Mutations at a minibinder's interface with an Aha1-like domain

The target was the Activator of Hsp90 ATPase homologue 1/2-like C-terminal domain-containing protein from a Chloroflexota bacterium.

Target sequence: MNKSSIPPVEKTITVPLELSEAFKLFTDGIGTWWPLHRHSVDGENSSDCQIEGFVGGRFYEIMKDGSQAEWGKVMAWLPPHRLVVTWHPGREAETAQELEISFSTVAEGTQVHLLHRGWEILGEAAEEARQQYVPGWDFVLGHYITAANKKPVE

Starting design: GEEEKIKFIELSDEEYREIREEIKELIKELVKKGLSDAEVYKIVNAELRKKVKEILKERNINKDFFGGRFYLNFDFFYVDKVIREENKKAR

Computed backbone of the complex, before any changes:
């Protein structure tokens, strides 16, 4: 069986923040930019999301009534360069995929690389489910870019 | 380089609620008929593409003139959630 026969979703962006700021905005600041009103388990009832910054920490959304929905768990935490999480929003944890976000210094600020892999776990549904994530990551990362461009680097 | 421009249709809260409900009912019907997850995703994706075309026409937006591909700003977590919930009910 070839586990890597379905290509990951891969995105590369550049933001005008230095490395540690870009990492913190993506992680500590995730609730300030993630478009929860359109990309969340509970839509209008979702009010925040958070990543706990350690291996075994949760990546989850918080609803207005205080209840929570897990999106994944932290598998690697290497600030300011890299995190890896399991990824299963709206699904059972046994169906988790993998999301890797890497940060590197470039002339214009920080290059951020997102890699969403493990589509094989969805079997025959993988290609059609993947179609939603291709533009979906562009939309989500667009909010991160907007937030990054609003933060002064002084 | 070139760029492949992805454009998003912003939905009103009412449009978003209506589409969520339509997609939920569609998934419910397809799961009840015994369709596989792959078949359900395929039909849902086709329905969302149809919604894009309808909204572009309704808002008088000529996608050929602007170039790029248009997508709904819609919740892919929700589709996964509904499929899983309906599969549990069908058991």
């Amino acid at each position: 069986m070839n586990k890597s026969s379905i290509p990951p979703v891969e995105k590369t962006i550049t933001v005008p923040l230095e490395l540690s700021e870009a990492f913190k905005l993506f992680t500590d600041g995730i609730g300030t930019w993630w478009p929860l009103h359109r990309h969340s388990v509970d839509g209008e009832n979702s009010s925040d999301c958070q990543i706990e910054g350690f291996v075994g920490g949760r990546f989850y959304e918080i609803m207005k009534d205080g209840s929570q929905a897990e999106w994944g768990k932290v598998m690697a935490w290497l600030p300011p360069h890299r995190l890896v999480v399991t990824w299963h929003p709206g699904r059972e944890a046994e169906t988790a995929q993998e999301l890797e976000i890497s940060f590197s210094t470039v002339a214009e600020g920080t290059q951020v690389h997102l890699l969403h892999r493990g589509w094989e776990i969805l079997g025959e549904a993988a290609e059609e489910a993947r179609q939603q994530y291709v533009p979906g990551w562009d939309f989500v990362l667009g909010h991160y870019i907007t937030a990054a461009n609003k933060k002064p680097v002084e | 380089g070139e760029e492949e421009k992805i454009k998003f249709i912003e939905l009103s809260d009412e449009e978003y609620r209506e589409i969520r409900e339509e997609i939920k009912e569609l998934i419910k019907e397809l799961v009840k008929k015994g369709l596989s997850d792959a078949e359900v995703y395929k039909i849902v994706n086709a329905e969302l593409r149809k919604k894009v075309k309808e909204i572009l026409k309704e808002r008088n937006i000529n996608k050929d003139f602007f170039g790029g591909r248009f997508y709904l700003n819609f919740d892919f977590f929700y589709v996964d959630k509904v499929i899983r919930e309906e599969n549990k009910k069908a058991r």

The starting design, a 91-residue minibinder, lay across the target's loops and helices. Its first helix and the preceding loop met the target's R38 and E44, its second helix ran along E124 to Q132, and its strands rested on P135. Its third helix reached from the target's H39 to E92, setting the binder's F77 among several aromatic side chains.

All structures and outcomes here were computed predictions, not laboratory measurements. Each variant changed one binder residue in the working design, meaning the best design so far.

Variant 1. N73->E altered a loop asparagine that packed against the target's R38 and F139 and hydrogen-bonded to H39. The variant's predicted binding paralleled that of the working design, which stayed in place. The glutamate kept only the contact with F139, suggesting that the hydrogen bond to H39 contributed little.

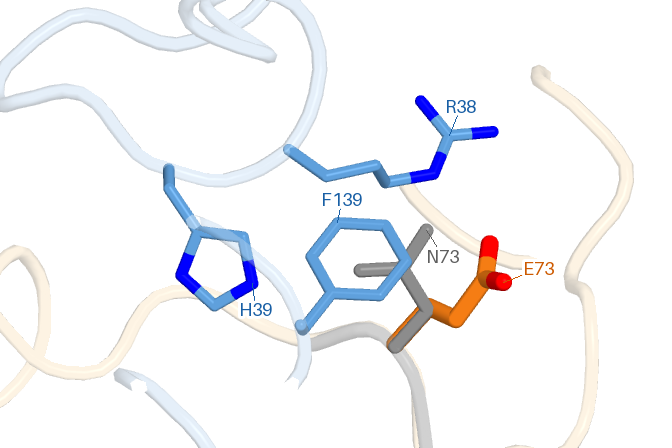
N73->E beside the target's R38, H39 and F139, with the old side chain gray, the new one orange and target residues blue. In every panel, a dashed line is a polar contact in that particular model; the text follows the consensus of the predictions, so the two can differ.

Variant 2. F8->V replaced a phenylalanine in the first strand that lay against the target's P135, D138 and F139. The mutation probably made no difference to predicted binding and was not kept. Valine only grazed P135 and F139, so a large ring seemed optional on this patch.

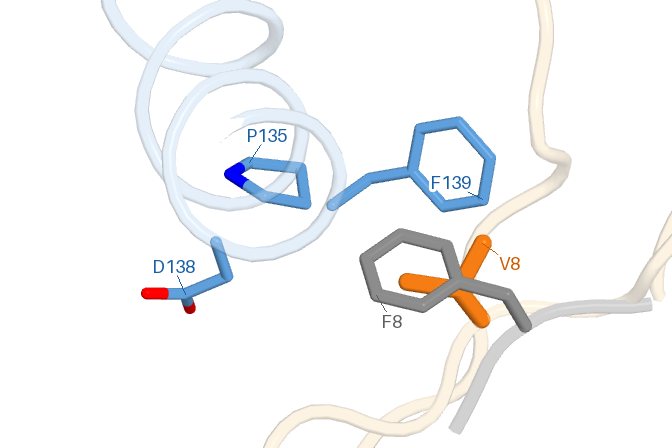
F8->V with the target's P135, D138 and F139.

Variant 3. I6->R changed an isoleucine in the same strand that rested on the target's P135. Predicted affinity stayed at the working design's baseline, and isoleucine remained. Arginine still touched P135 and formed a salt bridge with D138, while the binder's D75 gained contact with the target's S40. However, the arginine also approached the target's positively charged K11, so attraction and repulsion may have cancelled.

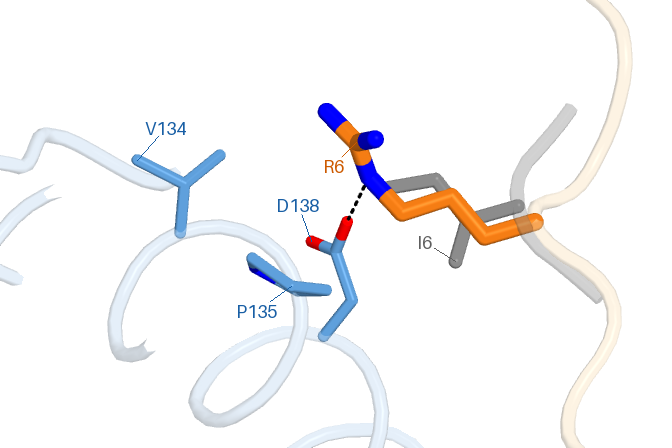
I6->R with the target's V134, P135 and D138.

Variant 4. R17->K exchanged an arginine in the first helix that packed against the target's E44 and formed a salt bridge with it. The variant's modelled binding matched the working design's, and the mutation was set aside. Lysine lost the packing but preserved the salt bridge, as suits a swap between long, positive side chains.

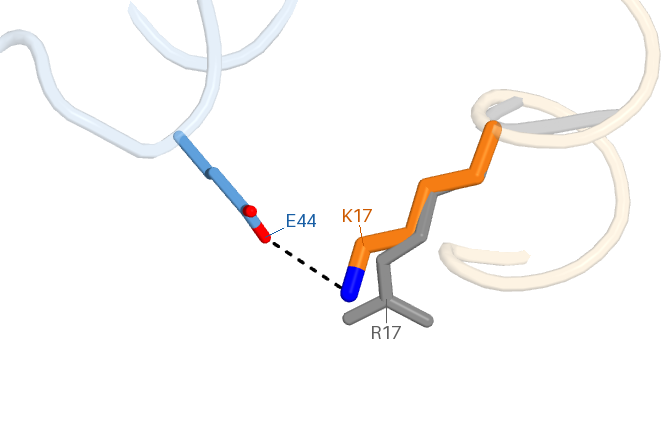
R17->K with the target's E44.

Variant 5. L48->H replaced a leucine in the second helix that just brushed the target's Q132. The mutation was predicted to leave binding about the same and was not adopted. Histidine made no lasting contact with the target, but there had apparently been little to lose.

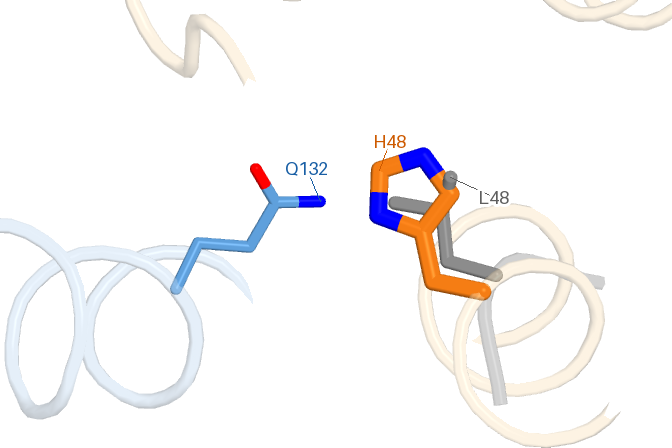
L48->H with the target's Q132.

Variant 6. L11->K changed a leucine in the loop before the first helix, whose backbone hydrogen-bonded to the target's R38. Against the working design, it lowered predicted affinity sharply and was rejected. The binder shifted position, the hydrogen bond disappeared, and the binder's F8 and Y71 left the target's P135, with F8 also leaving F139. New contacts from the binder's I9, D13 and R49 to the target's F139, H37 and E128, respectively, did not compensate. Since lysine offers the same backbone groups, the leucine side chain may have been holding the loop in shape.

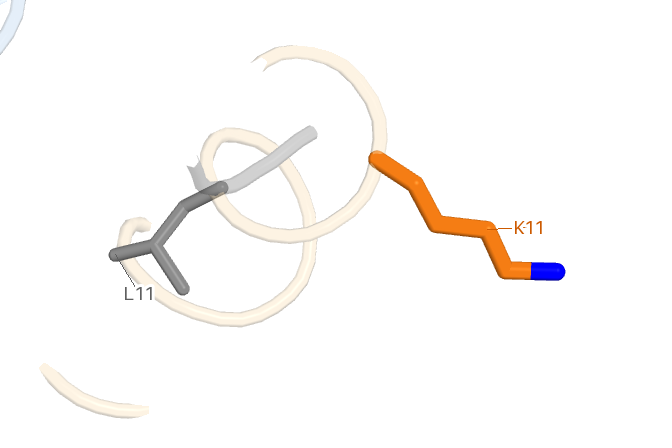
L11->K with the old binder laid onto the new pose and no target residue near enough to draw.

Variant 7. L11->Q put an uncharged polar residue in place of the same leucine, whose backbone bonded to the target's R38. The variant's predicted binding fell far below the working design's, so leucine stayed. The backbone bond and the same F8 and Y71 contacts were lost, although the binder's R69 gained a salt bridge with the target's D138. Charge alone therefore could not explain both results. More likely, a hydrophobic side chain here helped seat the loop and neighboring strands.

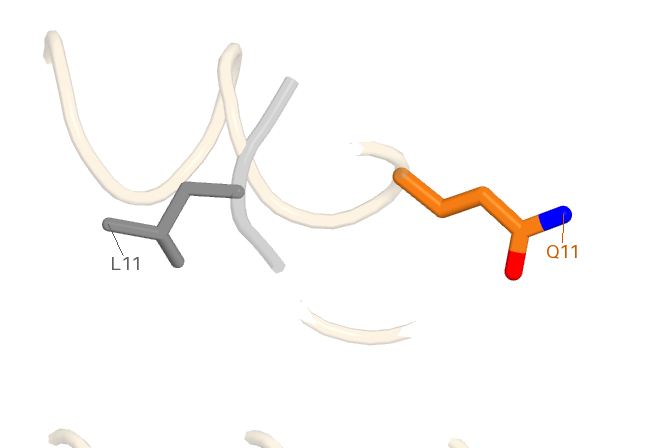
L11->Q with the old binder overlaid on the new pose and no target residue within drawing range.

Variant 8. I6->M returned to the strand isoleucine that touched the target's P135. The mutation probably had no effect on modelled binding, and the working design stood. Methionine lay against both P135 and D138. Together with the arginine result, this suggested a tolerant position where reaching D138 brought no clear benefit.

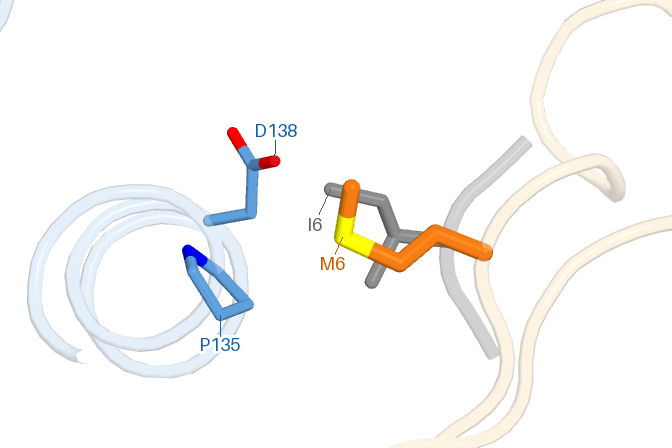
I6->M with the target's P135 and D138.

Variant 9. D80->A shortened an aspartate in the third helix that packed against the target's R91 and formed a salt bridge with it. The mutation raised predicted affinity above baseline, and this variant became the working design. Alanine settled against the target's G90, and the binder's R84 gained a hydrogen bond to the backbone of R91, although the binder's D13 now lay near the like-charged target E44. Alanine favors helices and needs no water stripped from a charged group, which may have outweighed the lost salt bridge.

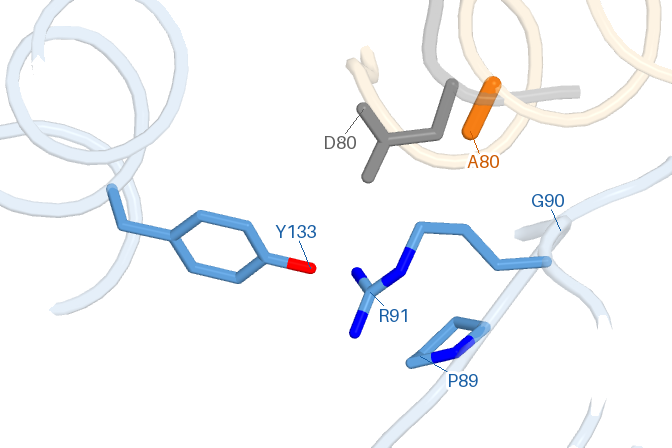
D80->A with the target's P89, G90, R91 and Y133.

Variant 10. N45->D altered an asparagine in the second helix that hydrogen-bonded to the target's E128, through both its backbone and side chain, and also bonded to and packed against Q132. The variant was predicted to bind far more weakly than the working design and was discarded. Aspartate retained only a hydrogen bond to Q132, and the binder's I6 lost touch with the target's P135. Although similar in shape, aspartate lacks asparagine's hydrogen-donating amide and is negative like E128, which probably explained the loss.

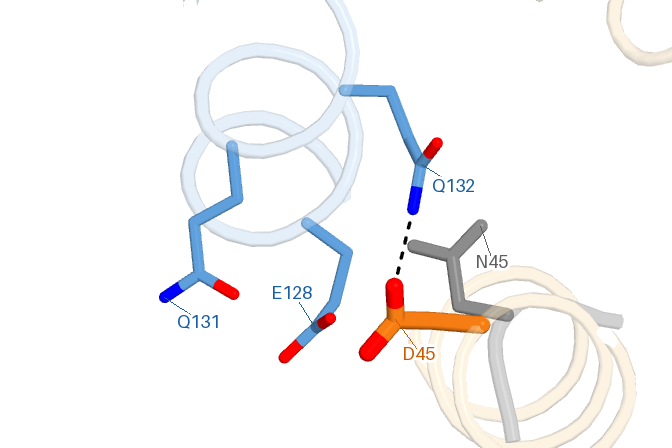
N45->D with the target's E128, Q131 and Q132.

Variant 11. R84->E reversed the charge of an arginine in the third helix that bonded to the backbone of the target's R91 and lay against R91 and E92. Predicted binding was essentially unchanged, and arginine was retained. Glutamate lost those contacts and sat near the like-charged E92. Elsewhere, the binder's Y41 gained packing on the target's A129 and Q132, while the binder's N45 stopped packing on Q132. The contacts did not clearly explain why the reversal was tolerated.

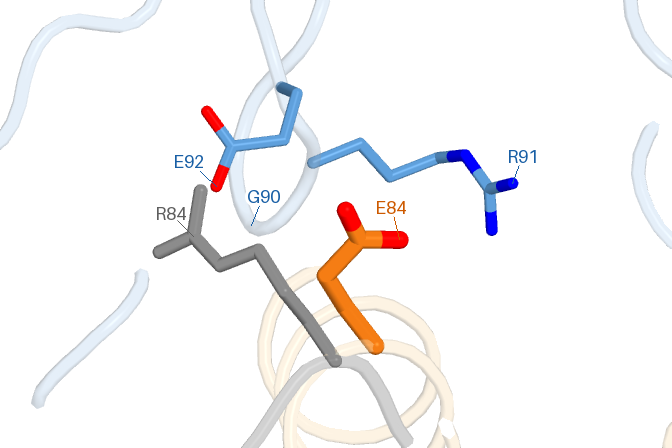
R84->E with the target's G90, R91 and E92.

Variant 12. F77->H replaced the phenylalanine in the third helix that nestled among the target's W34, H39, S40, V41, W71, W87, P89 and Y133. Relative to the working design, it lowered predicted affinity and was dropped. Histidine hydrogen-bonded to Y133 and still touched S40, V41, W87 and P89, but no longer reached W34, H39 or W71. The binder's R84 also lost its bond to the target's R91 backbone. A smaller, more polar ring probably filled this largely hydrophobic pocket less well.

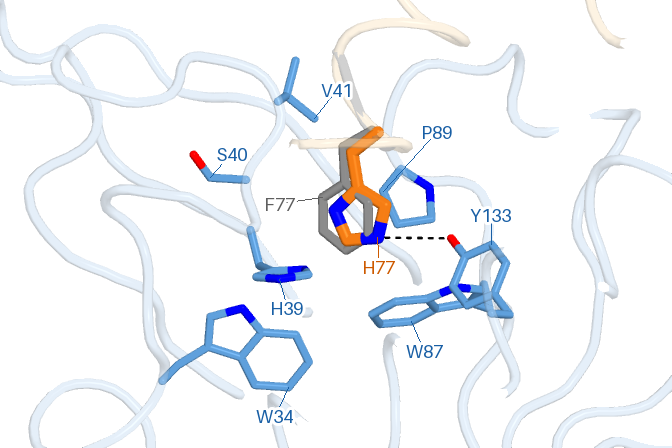
F77->H with the target's W34, H39, S40, V41, W87, P89 and Y133.

Variant 13. F76->P changed the phenylalanine at the start of the third helix, which in the working design packed only against the target's Q132. The variant's predicted binding outperformed the working design's, and it took over that role, carrying D80->A with it. Proline touched both Q132 and Y133. The binder's Y16 gained a hydrogen bond to the target's R38 backbone, and Y41 gained packing on A129 and Q132. The binder's D13 no longer lay close to the target's E44, while I6 and N45 lost packing on P135 and Q132, respectively. Proline suits a helix's first turn and may have steadied the backbone beside F77.

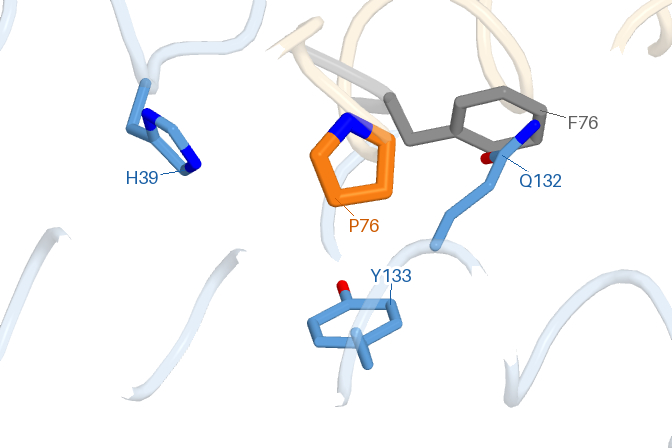
F76->P with the target's H39, Q132 and Y133.

Variant 14. N45->D was tried in the new working design, where the asparagine still hydrogen-bonded to the target's E128 and Q132. The mutation was predicted to impair binding severely and was not kept. Aspartate held no stable target contact, and the binder's Y41 and V79 both lost their packing on Q132. The repeated result supported the inference that this spot needed a neutral hydrogen-bond donor.

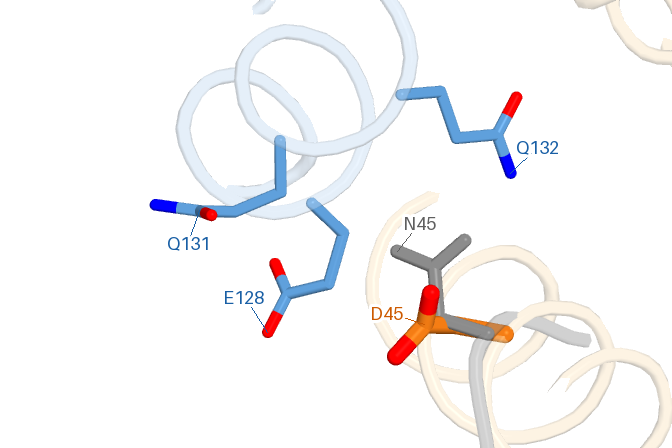
N45->D with the target's E128, Q131 and Q132.

Variant 15. E10->P replaced a loop glutamate that had no consistent contact with the target. Modelled affinity held at baseline, leaving the working design as it was. Proline made no regular contact either, though the binder's K81 gained a hydrogen bond to the target's V41 backbone. The loop seemed to accept a rigid residue here, even directly beside the binder's sensitive L11.

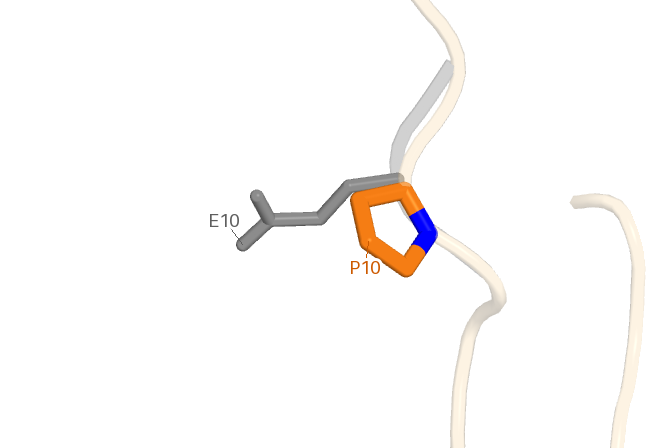
E10->P, with no target residue near enough to show.

Variant 16. R17->Y changed the arginine in the first helix that formed a salt bridge with the target's E44. The variant's predicted binding was on a par with the working design's, so arginine stayed. Tyrosine packed against G43 and E44 and hydrogen-bonded to the backbones of H37 and E44, and the binder's K81 again bonded to the target's V41 backbone. These contacts may have replaced the salt bridge, or the position may simply have mattered little.

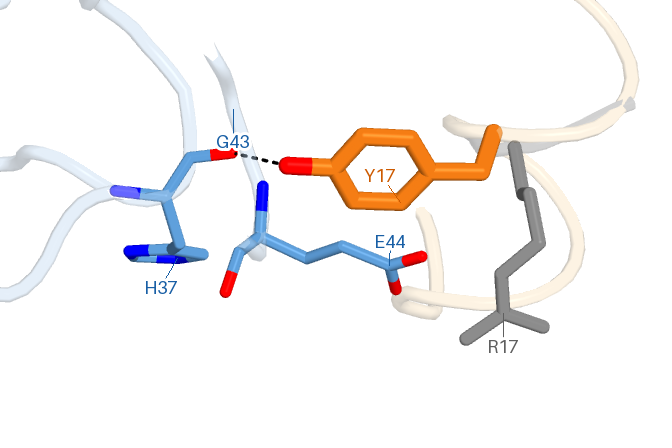
R17->Y with the target's H37, G43 and E44.

Variant 17. N73->E revisited the loop asparagine, which now bonded to the target's H39 and touched F139. The mutation probably made no difference to predicted binding and was passed over. Glutamate gave up the H39 bond but packed against R38 and F139 and formed a salt bridge with R38, while the binder's I6 regained the target's P135. Here too, an added salt bridge brought no evident gain.

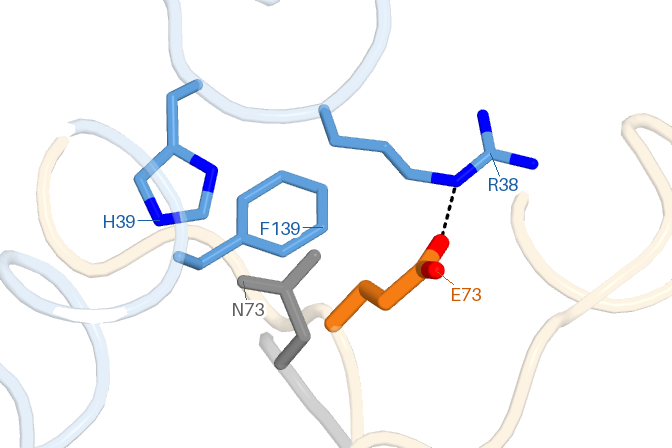
N73->E with the target's R38, H39 and F139.

Variant 18. E2->D shortened a glutamate near the binder's N-terminus that made no sustained target contact. Predicted affinity remained at baseline, and the working design was unchanged. Aspartate also stayed clear of the target, consistent with a conservative change outside the interface.

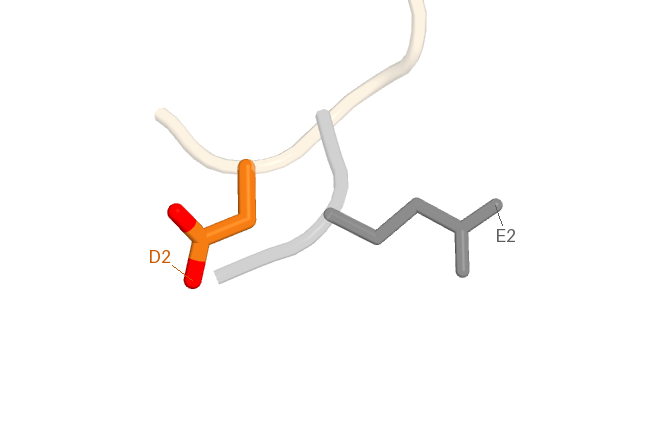
E2->D with the old binder laid onto the new pose and no target residue close enough to draw.

The best design overall was variant 13, which carried D80->A and F76->P. Its interface was modelled with confidence, and it was predicted to bind better than the starting design.

Final design: GEEEKIKFIELSDEEYREIREEIKELIKELVKKGLSDAEVYKIVNAELRKKVKEILKERNINKDFFGGRFYLNFDPFYVAKVIREENKKAR

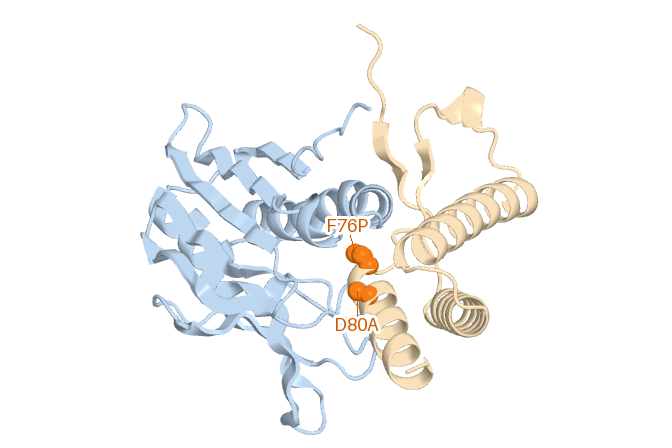
The whole final complex, with the target pale blue, the binder pale orange and the side chains that differ from the start as orange spheres.

The predictions favored keeping three binder residues in particular. Position 77 did best with a large, nonpolar ring in the pocket lined by the target's V41, W71, W87, P89 and Y133. Position 45 called for a neutral amide able to hydrogen-bond to the target's E128 and Q132. Position 11 favored hydrophobic leucine, apparently to support its backbone bond to the target's R38 and the strands' seating on P135. The changes to avoid were histidine at 77, aspartate at 45, and lysine or glutamine at 11.

Around the pocket, the predictions preferred compact, nonpolar residues: proline at binder position 76, against the target's Q132 and Y133, and alanine at 80, against G90 and R91. Binder positions 2, 6, 8, 10, 17, 48, 73 and 84 tolerated the substitutions tried, while other contacting residues, such as Y16, Y41 and D75, went untested. Overall, the predictions favored a well-filled pocket, matched hydrogen bonds and a well-supported backbone over additional salt bridges.